Interviewer: A glutamate on a helix of Thalassobaculum ribosome-binding factor A meets a tyrosine, an arginine and two leucines of our nanobody.

The target is: MADQTEVRNIIKAELSRRLDTVKIVAVNLTPQIDHDGSRALFINVVYDGKQEQLDVGQTTSMVRHIRPLLEEAGETAFPVFTYIAKSDLGNRSPEAA

The starting nanobody, numbered sequentially along its chain, is: DVQLQASGGGSVQAGGSLRLSCVASQNISSFSLMGWYRQVPGSQRERVALILGEYTFYAGSVEGRFTISRDNAKNSIYLQMNNLKPEDSAVYYCRALNLNAYWGQGTQVTVSS

The two are predicted to dock like this:
């Protein structure tokens, strides 16, 4: 069973390394169990920057890069990413997105 | 082709210190994660410490006593081991991970009481 704080920090570090044209402000995790019992991990990524600054090659390949790191930390759920510009949050805090 | 060369093991009395080094054959900034594992004969390898970006992670049994660090200029990571205990005796292995996973050869640490 993976420590959620450890998993969050691993994901944030790798996102920051690969998405170096924006600043990763928050990474929010929501575990989910599908109807067939399979596990998913929904990952909301809040970044400071413009959407066009996101490297599409990196975001489209992020699952491939993140899955081995999650497995190293003991997390086997399938990661599902959503990228949210900080400017789109209005008054919401990055940690609540 | 990636090679990881671990060194710095040896024998020390309990309470002593050792510093392990792991030198990679390529630029270590290309790895998402590096770390140290250890194995006692008859047991599975256990994670000791990981370094990923600015984050470090430790097994509970070594937290506060061991420190992992990275020197990109020397393509190396280190494990500073302080206040060593007999239960820290093991073969220590360096690991690196990107899309592929790599292990170094082990270095023996023996802590006598």
């Amino acid at each position: 069973m993976a420590d959620q704080t450890e998993v969050r920090n691993i994901i944030k570090a790798e996102l920051s390394r690969r998405l170096d044209t924006v600043k990763i402000v928050a990474v929010n995790l929501t575990p989910q169990i599908d109807h067939d019992g399979s596990r998913a991990l929904f990952i909301n990524v809040v970044y400071d920057g413009k959407q066009e600054q996101l490297d599409v090659g990196q975001t489209t390949s992020m699952v491939r890069h993140i899955r081995p790191l999650l497995e190293e930390a003991g997390e086997t759920a399938f990661p599902v990413f959503t990228y949210i510009a900080k400017s789109d949050l209005g008054n919401r805090s990055p940690e609540a997105a | 082709d990636v090679q990881l060369q671990a060194s710095g093991g040896g024998s020390v009395q309990a309470g002593g210190s050792l510093r392990l080094s792991c030198v990679a054959s390529q630029n270590i900034s290309s790895f998402s994660l590096m770390g140290w594992y250890r194995q006692v004969p008859g047991s599975q390898r256990e994670r000791v410490a990981l370094i990923l970006g600015e984050y470090t992670f430790y097994a509970g049994s070594v937290e506060g006593r061991f420190t992992i660090s990275r020197d990109n200029a020397k393509n190396s990571i280190y494990l500073q081991m302080n206040n060593l205990k007999p239960e820290d005796s093991a073969v220590y292995y360096c690991r690196a991970l990107n899309l592929n996973a790599y292990w170094g050869q082990g270095t023996q640490v023996t802590v006598s009481s």

What surrounds that glutamate?

Designer: That is target E72, on a helical surface where hydrophobic I10, A13, P68 and L69 lie among charged residues. Every structure and outcome here is predicted by a model, with no binding measured.

Interviewer: Take L33G/N98S in the nanobody. L33 in CDR1 rests against target L69 and E72, while N98 in CDR3 grazes P68.

Designer: Computed binding goes down sharply, with no reliable placement on the target. Glycine probably leaves a hollow over L69, though the serine may contribute.

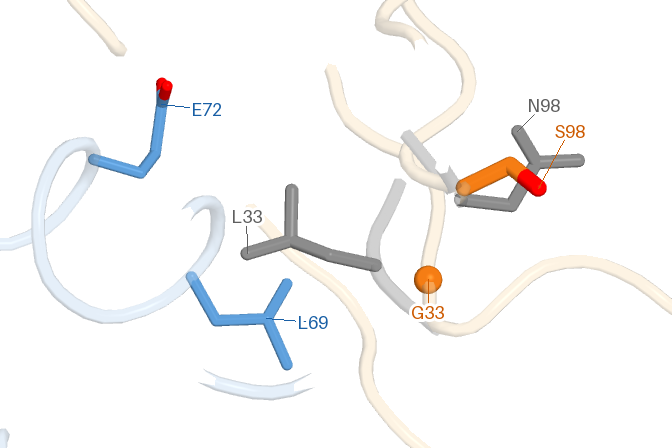
L33G/N98S near target L69 and E72, with old side chains gray, new ones orange and target residues blue. Only one of the repeated predictions is pictured each time, with dashes for its possible hydrogen bonds; the discussion ignores those that don't recur across predictions.

Interviewer: And S32W/L97F? S32 hydrogen-bonds to target E14 and R17 and touches L69. L97 in CDR3 covers target P68, L69 and E72.

Designer: It is predicted to bind far worse, and its orientation is uncertain. Two large rings may crowd the site, and tryptophan removes serine's hydroxyl.

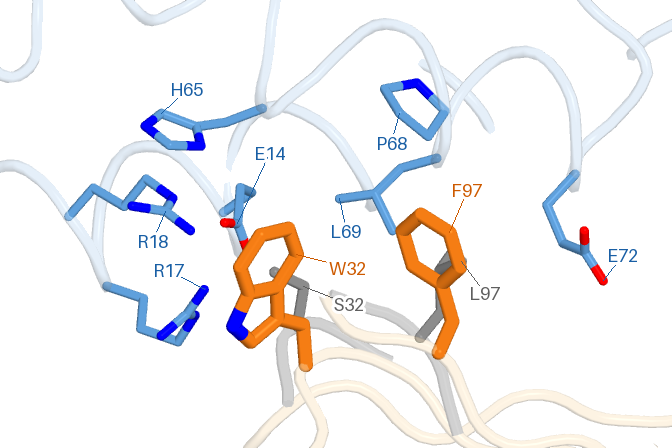
S32W/L97F with target E14, R17, P68, L69 and E72.

Interviewer: F31E/S32M changes that serine again, along with F31, which has no lasting contact.

Designer: This mutant underperforms badly in silico, without a convincing complex. Methionine cannot reproduce the hydroxyl's hydrogen bonds, a plausible cause, but the added charge could also matter.

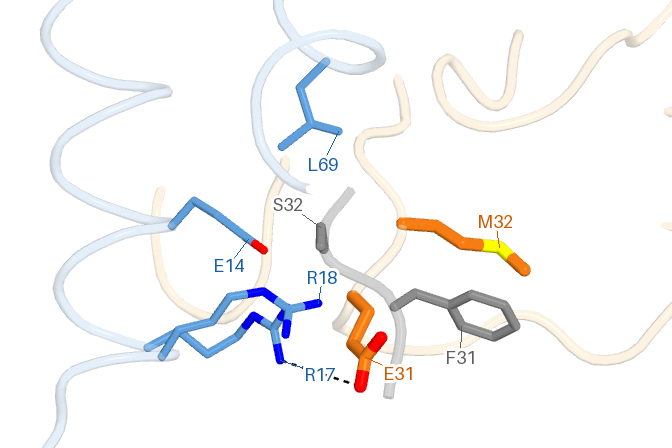
F31E/S32M beside target E14, R17, R18 and L69.

Interviewer: What about N98D/L99I? N98 skims target P68, and L99 leans on target R64 and H65.

Designer: Computed binding goes up, making this the incumbent, our best design so far. D98 still only skims P68, and I99 packs against H65. Aspartate might suit the positive charge of nearby R64, but no salt bridge appears.

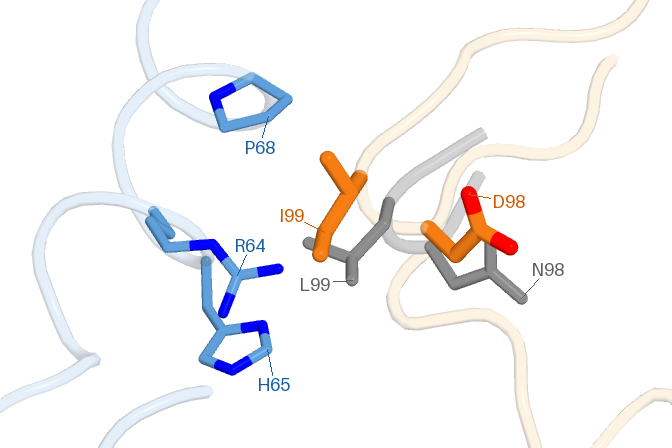
N98D/L99I near target R64, H65 and P68.

Interviewer: R95A/L97I alters the CDR3 arginine that packs against and salt-bridges target E72, plus the leucine over P68 and L69.

Designer: The pair is predicted to diminish binding greatly, leaving no dependable pose. Alanine cannot pair with E72, and isoleucine's earlier branch may fit poorly.

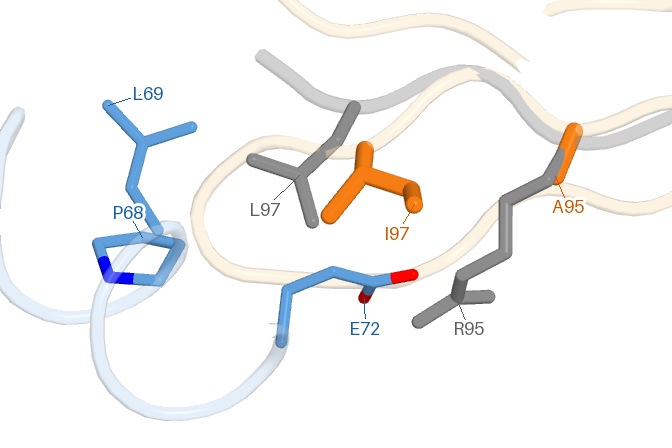
R95A/L97I overlaid on the earlier pose, with target P68, L69 and E72.

Interviewer: Now L52P/A101G. L52 in CDR2 contacts target I10 and A13, while A101 in CDR3 has no steady partner.

Designer: It outperforms the incumbent in silico and replaces it. P52 keeps the I10 contact, and the nanobody's framework R47 gains a hydrogen bond to the backbone of target E72. G101 makes no steady contact either. The nanobody may settle differently, through either edit.

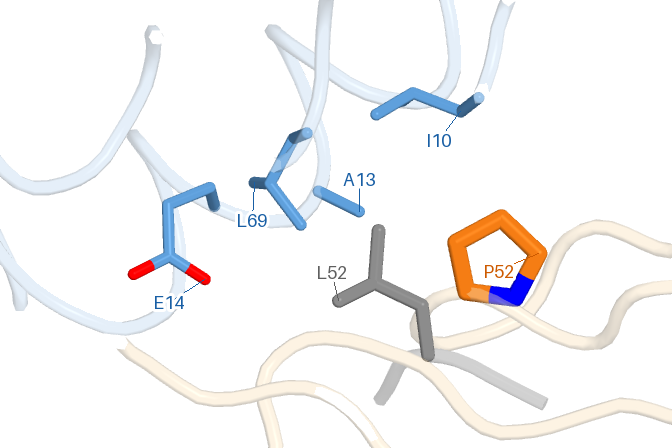
L52P among target I10, A13, E14 and L69.

Interviewer: F31Y/F57Y adds two hydroxyls. F31 now brushes target R17, and F57 in CDR2 lies against target E6 and N9.

Designer: Computed binding goes down steeply, and no trustworthy arrangement emerges. A hydroxyl can be costly if buried without a partner, but the contacts don't settle the cause.

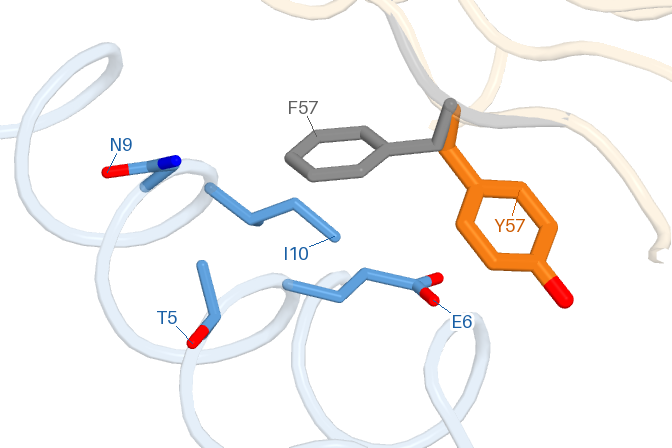
F57Y overlaid on the earlier pose, with target T5, E6, N9 and I10.

Interviewer: How about S29W/F31K, at two CDR1 residues that only graze target R17?

Designer: It is predicted to bind much worse, with its position unresolved. Lysine may repel R17, or replacing F31 may disturb the loop's shape.

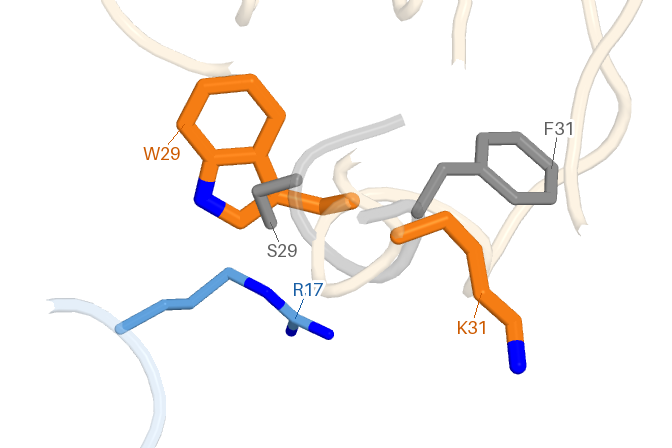
S29W/F31K overlaid on the earlier pose, beside target R17.

Interviewer: S29R/L50F revisits that serine. L50 in CDR2 lightly touches target E6 and I10.

Designer: Computed binding holds about level, so the incumbent stays. R29 makes a backbone hydrogen bond with target R17, and F50 packs against E72, while the nanobody's L33 loses its E72 contact. Gains and losses may cancel.

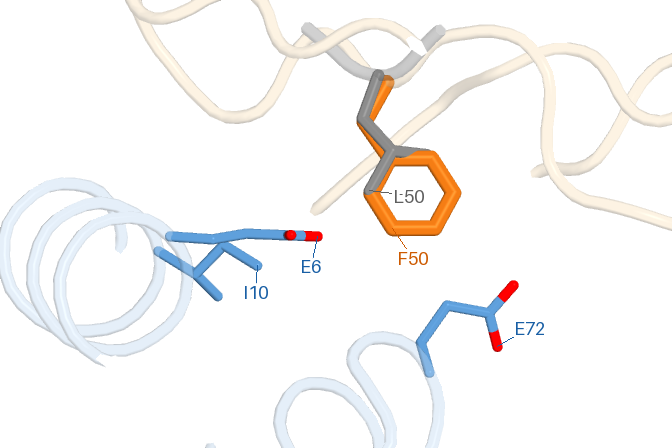
L50F with target E6, I10 and E72.

Interviewer: P52R/D98N replaces the proline against target I10 and restores the asparagine by P68.

Designer: It underperforms heavily in silico and finds no clear docking position. A long, charged arginine seems ill suited to hydrophobic I10, and losing the aspartate may add to that.

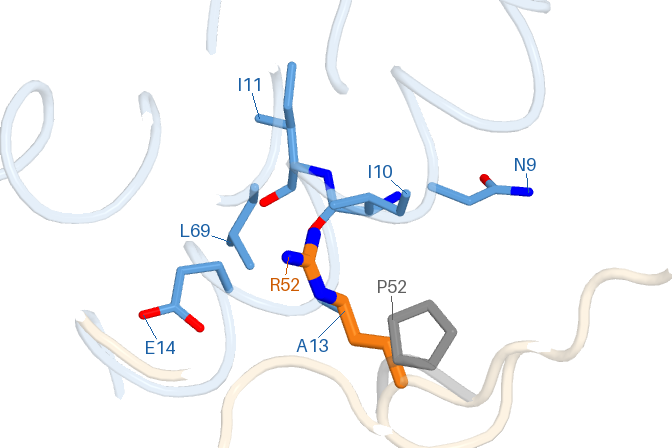
P52R overlaid on the earlier pose, near target I10, A13, E14 and L69.

Interviewer: Consider G53L/Y55F in CDR2. G53 just reaches target A13, and Y55 rests on N9 and A13.

Designer: That is predicted to diminish binding. L53 packs against A13 and F55 keeps both contacts, so extra contact is no guarantee. The loop may need glycine's flexibility, or the hydroxyl may matter.

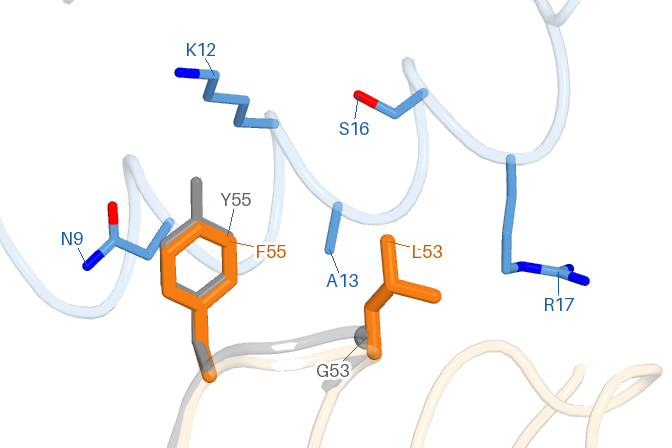
G53L/Y55F near target N9, K12, A13 and R17.

Interviewer: And D98F/I99L? D98 brushes target P68, and I99 now contacts both R64 and H65.

Designer: Computed binding goes down a long way, with no credible pose. Leucine sits at 99 in the starting complex, so I suspect the bulky, poorly accommodated phenylalanine.

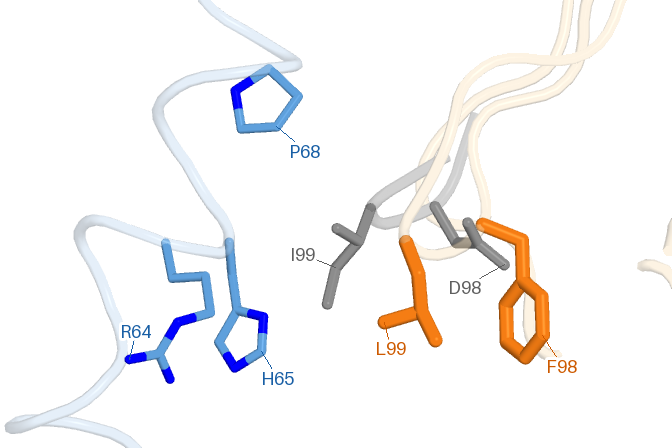
D98F/I99L beside target R64, H65 and P68.

Interviewer: F57R/D98E swaps the ring against target E6 and N9, and lengthens the acid beside P68.

Designer: The mutant is predicted to bind far worse and cannot be placed reliably. Arginine could in principle pair with E6, but flat hydrophobic packing may matter more. The glutamate's share is unknown.

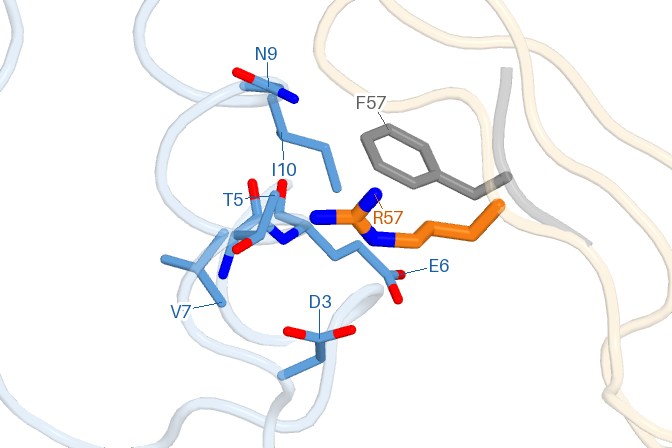
F57R overlaid on the earlier pose, near target E6, N9 and I10.

Interviewer: P52S/L97G changes the proline on target I10 and the leucine across P68, L69 and E72.

Designer: In silico it underperforms severely, with no settled orientation. Glycine strips away a central hydrophobic side chain, which could explain this whatever serine does.

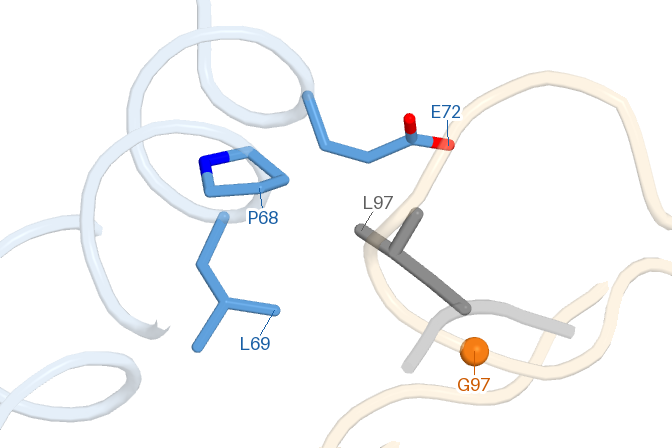
L97G overlaid on the earlier pose, with target P68, L69 and E72.

Interviewer: What of P52A/I99L, again at the residues meeting target I10 and the R64 and H65 pair?

Designer: It is predicted to boost binding and becomes the incumbent. A52 only grazes target A13, L99 packs against R64 and H65, and the nanobody's F57 regains contact with I10. A smaller residue at 52 may let that ring settle, though neither edit is isolated.

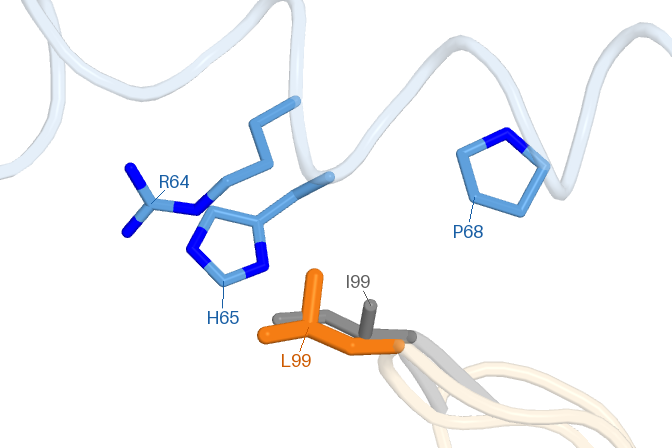
I99L with target R64, H65 and P68.

Interviewer: R95L/L97N changes the salt bridge to target E72 and the leucine covering P68 and L69.

Designer: Computed binding goes down drastically, and the placement is unreliable. The chemistry looks reversed, with a hydrocarbon facing the acid and a polar amide facing the hydrophobic patch.

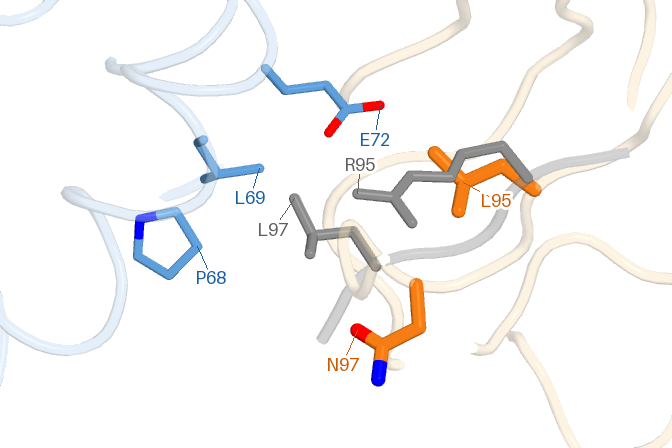
R95L/L97N overlaid on the earlier pose, with target P68, L69 and E72.

Interviewer: Take Y55N/L99S. Y55 lies against target N9 and A13, and L99 against R64 and H65.

Designer: It is predicted to bind much worse. N55 scarcely reaches its partners, while S99 hydrogen-bonds to H65. That bond apparently cannot repay the packing lost at both places.

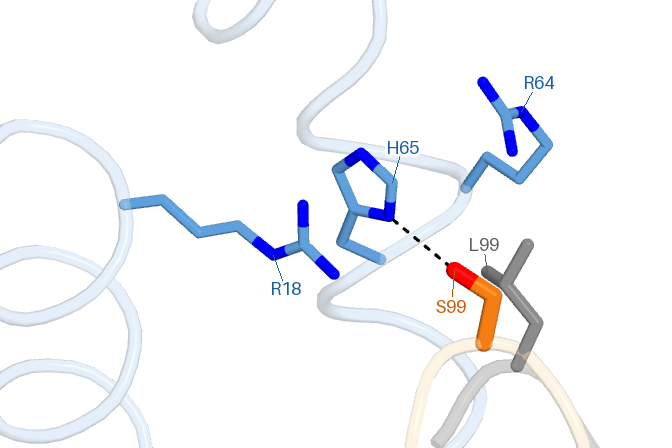
L99S near target R18, R64 and H65.

Interviewer: Which design comes out best overall?

Designer: The P52A/I99L mutant, which differs from the start by L52A/N98D/A101G. It is predicted to bind far better than the starting nanobody, with moderate confidence in the interface.

Its sequence is: DVQLQASGGGSVQAGGSLRLSCVASQNISSFSLMGWYRQVPGSQRERVALIAGEYTFYAGSVEGRFTISRDNAKNSIYLQMNNLKPEDSAVYYCRALDLNGYWGQGTQVTVSS

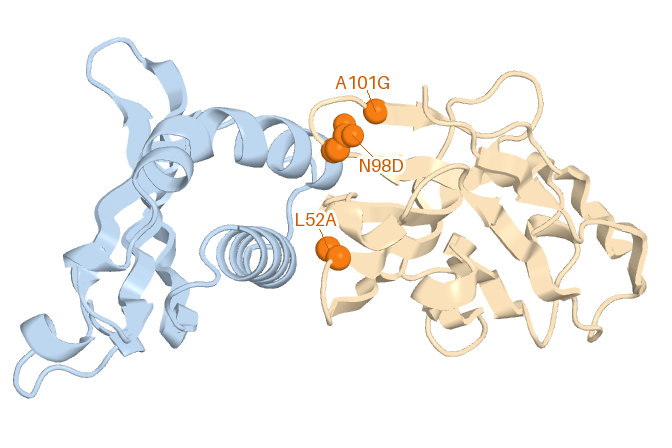
The final complex, with the target pale blue, the nanobody pale orange and changed side chains as orange spheres.

Interviewer: So what does this target want from a binder?

Designer: The predictions favor polar partners for target E72: a salt bridge from nanobody R95, a hydrogen bond from Y37, and another to its backbone from R47, which also pairs with target E6. Nanobody L33 and L97 supply hydrophobic cover for target L69, and the small hydroxyl of S32 serves target E14 and R17.

On the flanks, they favor aromatic Y55 and F57 against the target helix bearing N9, I10 and A13, and leucine or isoleucine at 99 against target R64 and H65. Compact alanine or proline at 52, aspartate at 98 and glycine at 101 accompany the predicted gains.

They disfavor bulk at nanobody positions 32, 53 and 98, arginine at 52 or 57, replacing F31, R95 or L97, and trading packing side chains for glycine or small polar ones. Since all edits come in pairs, each single-position preference remains an inference.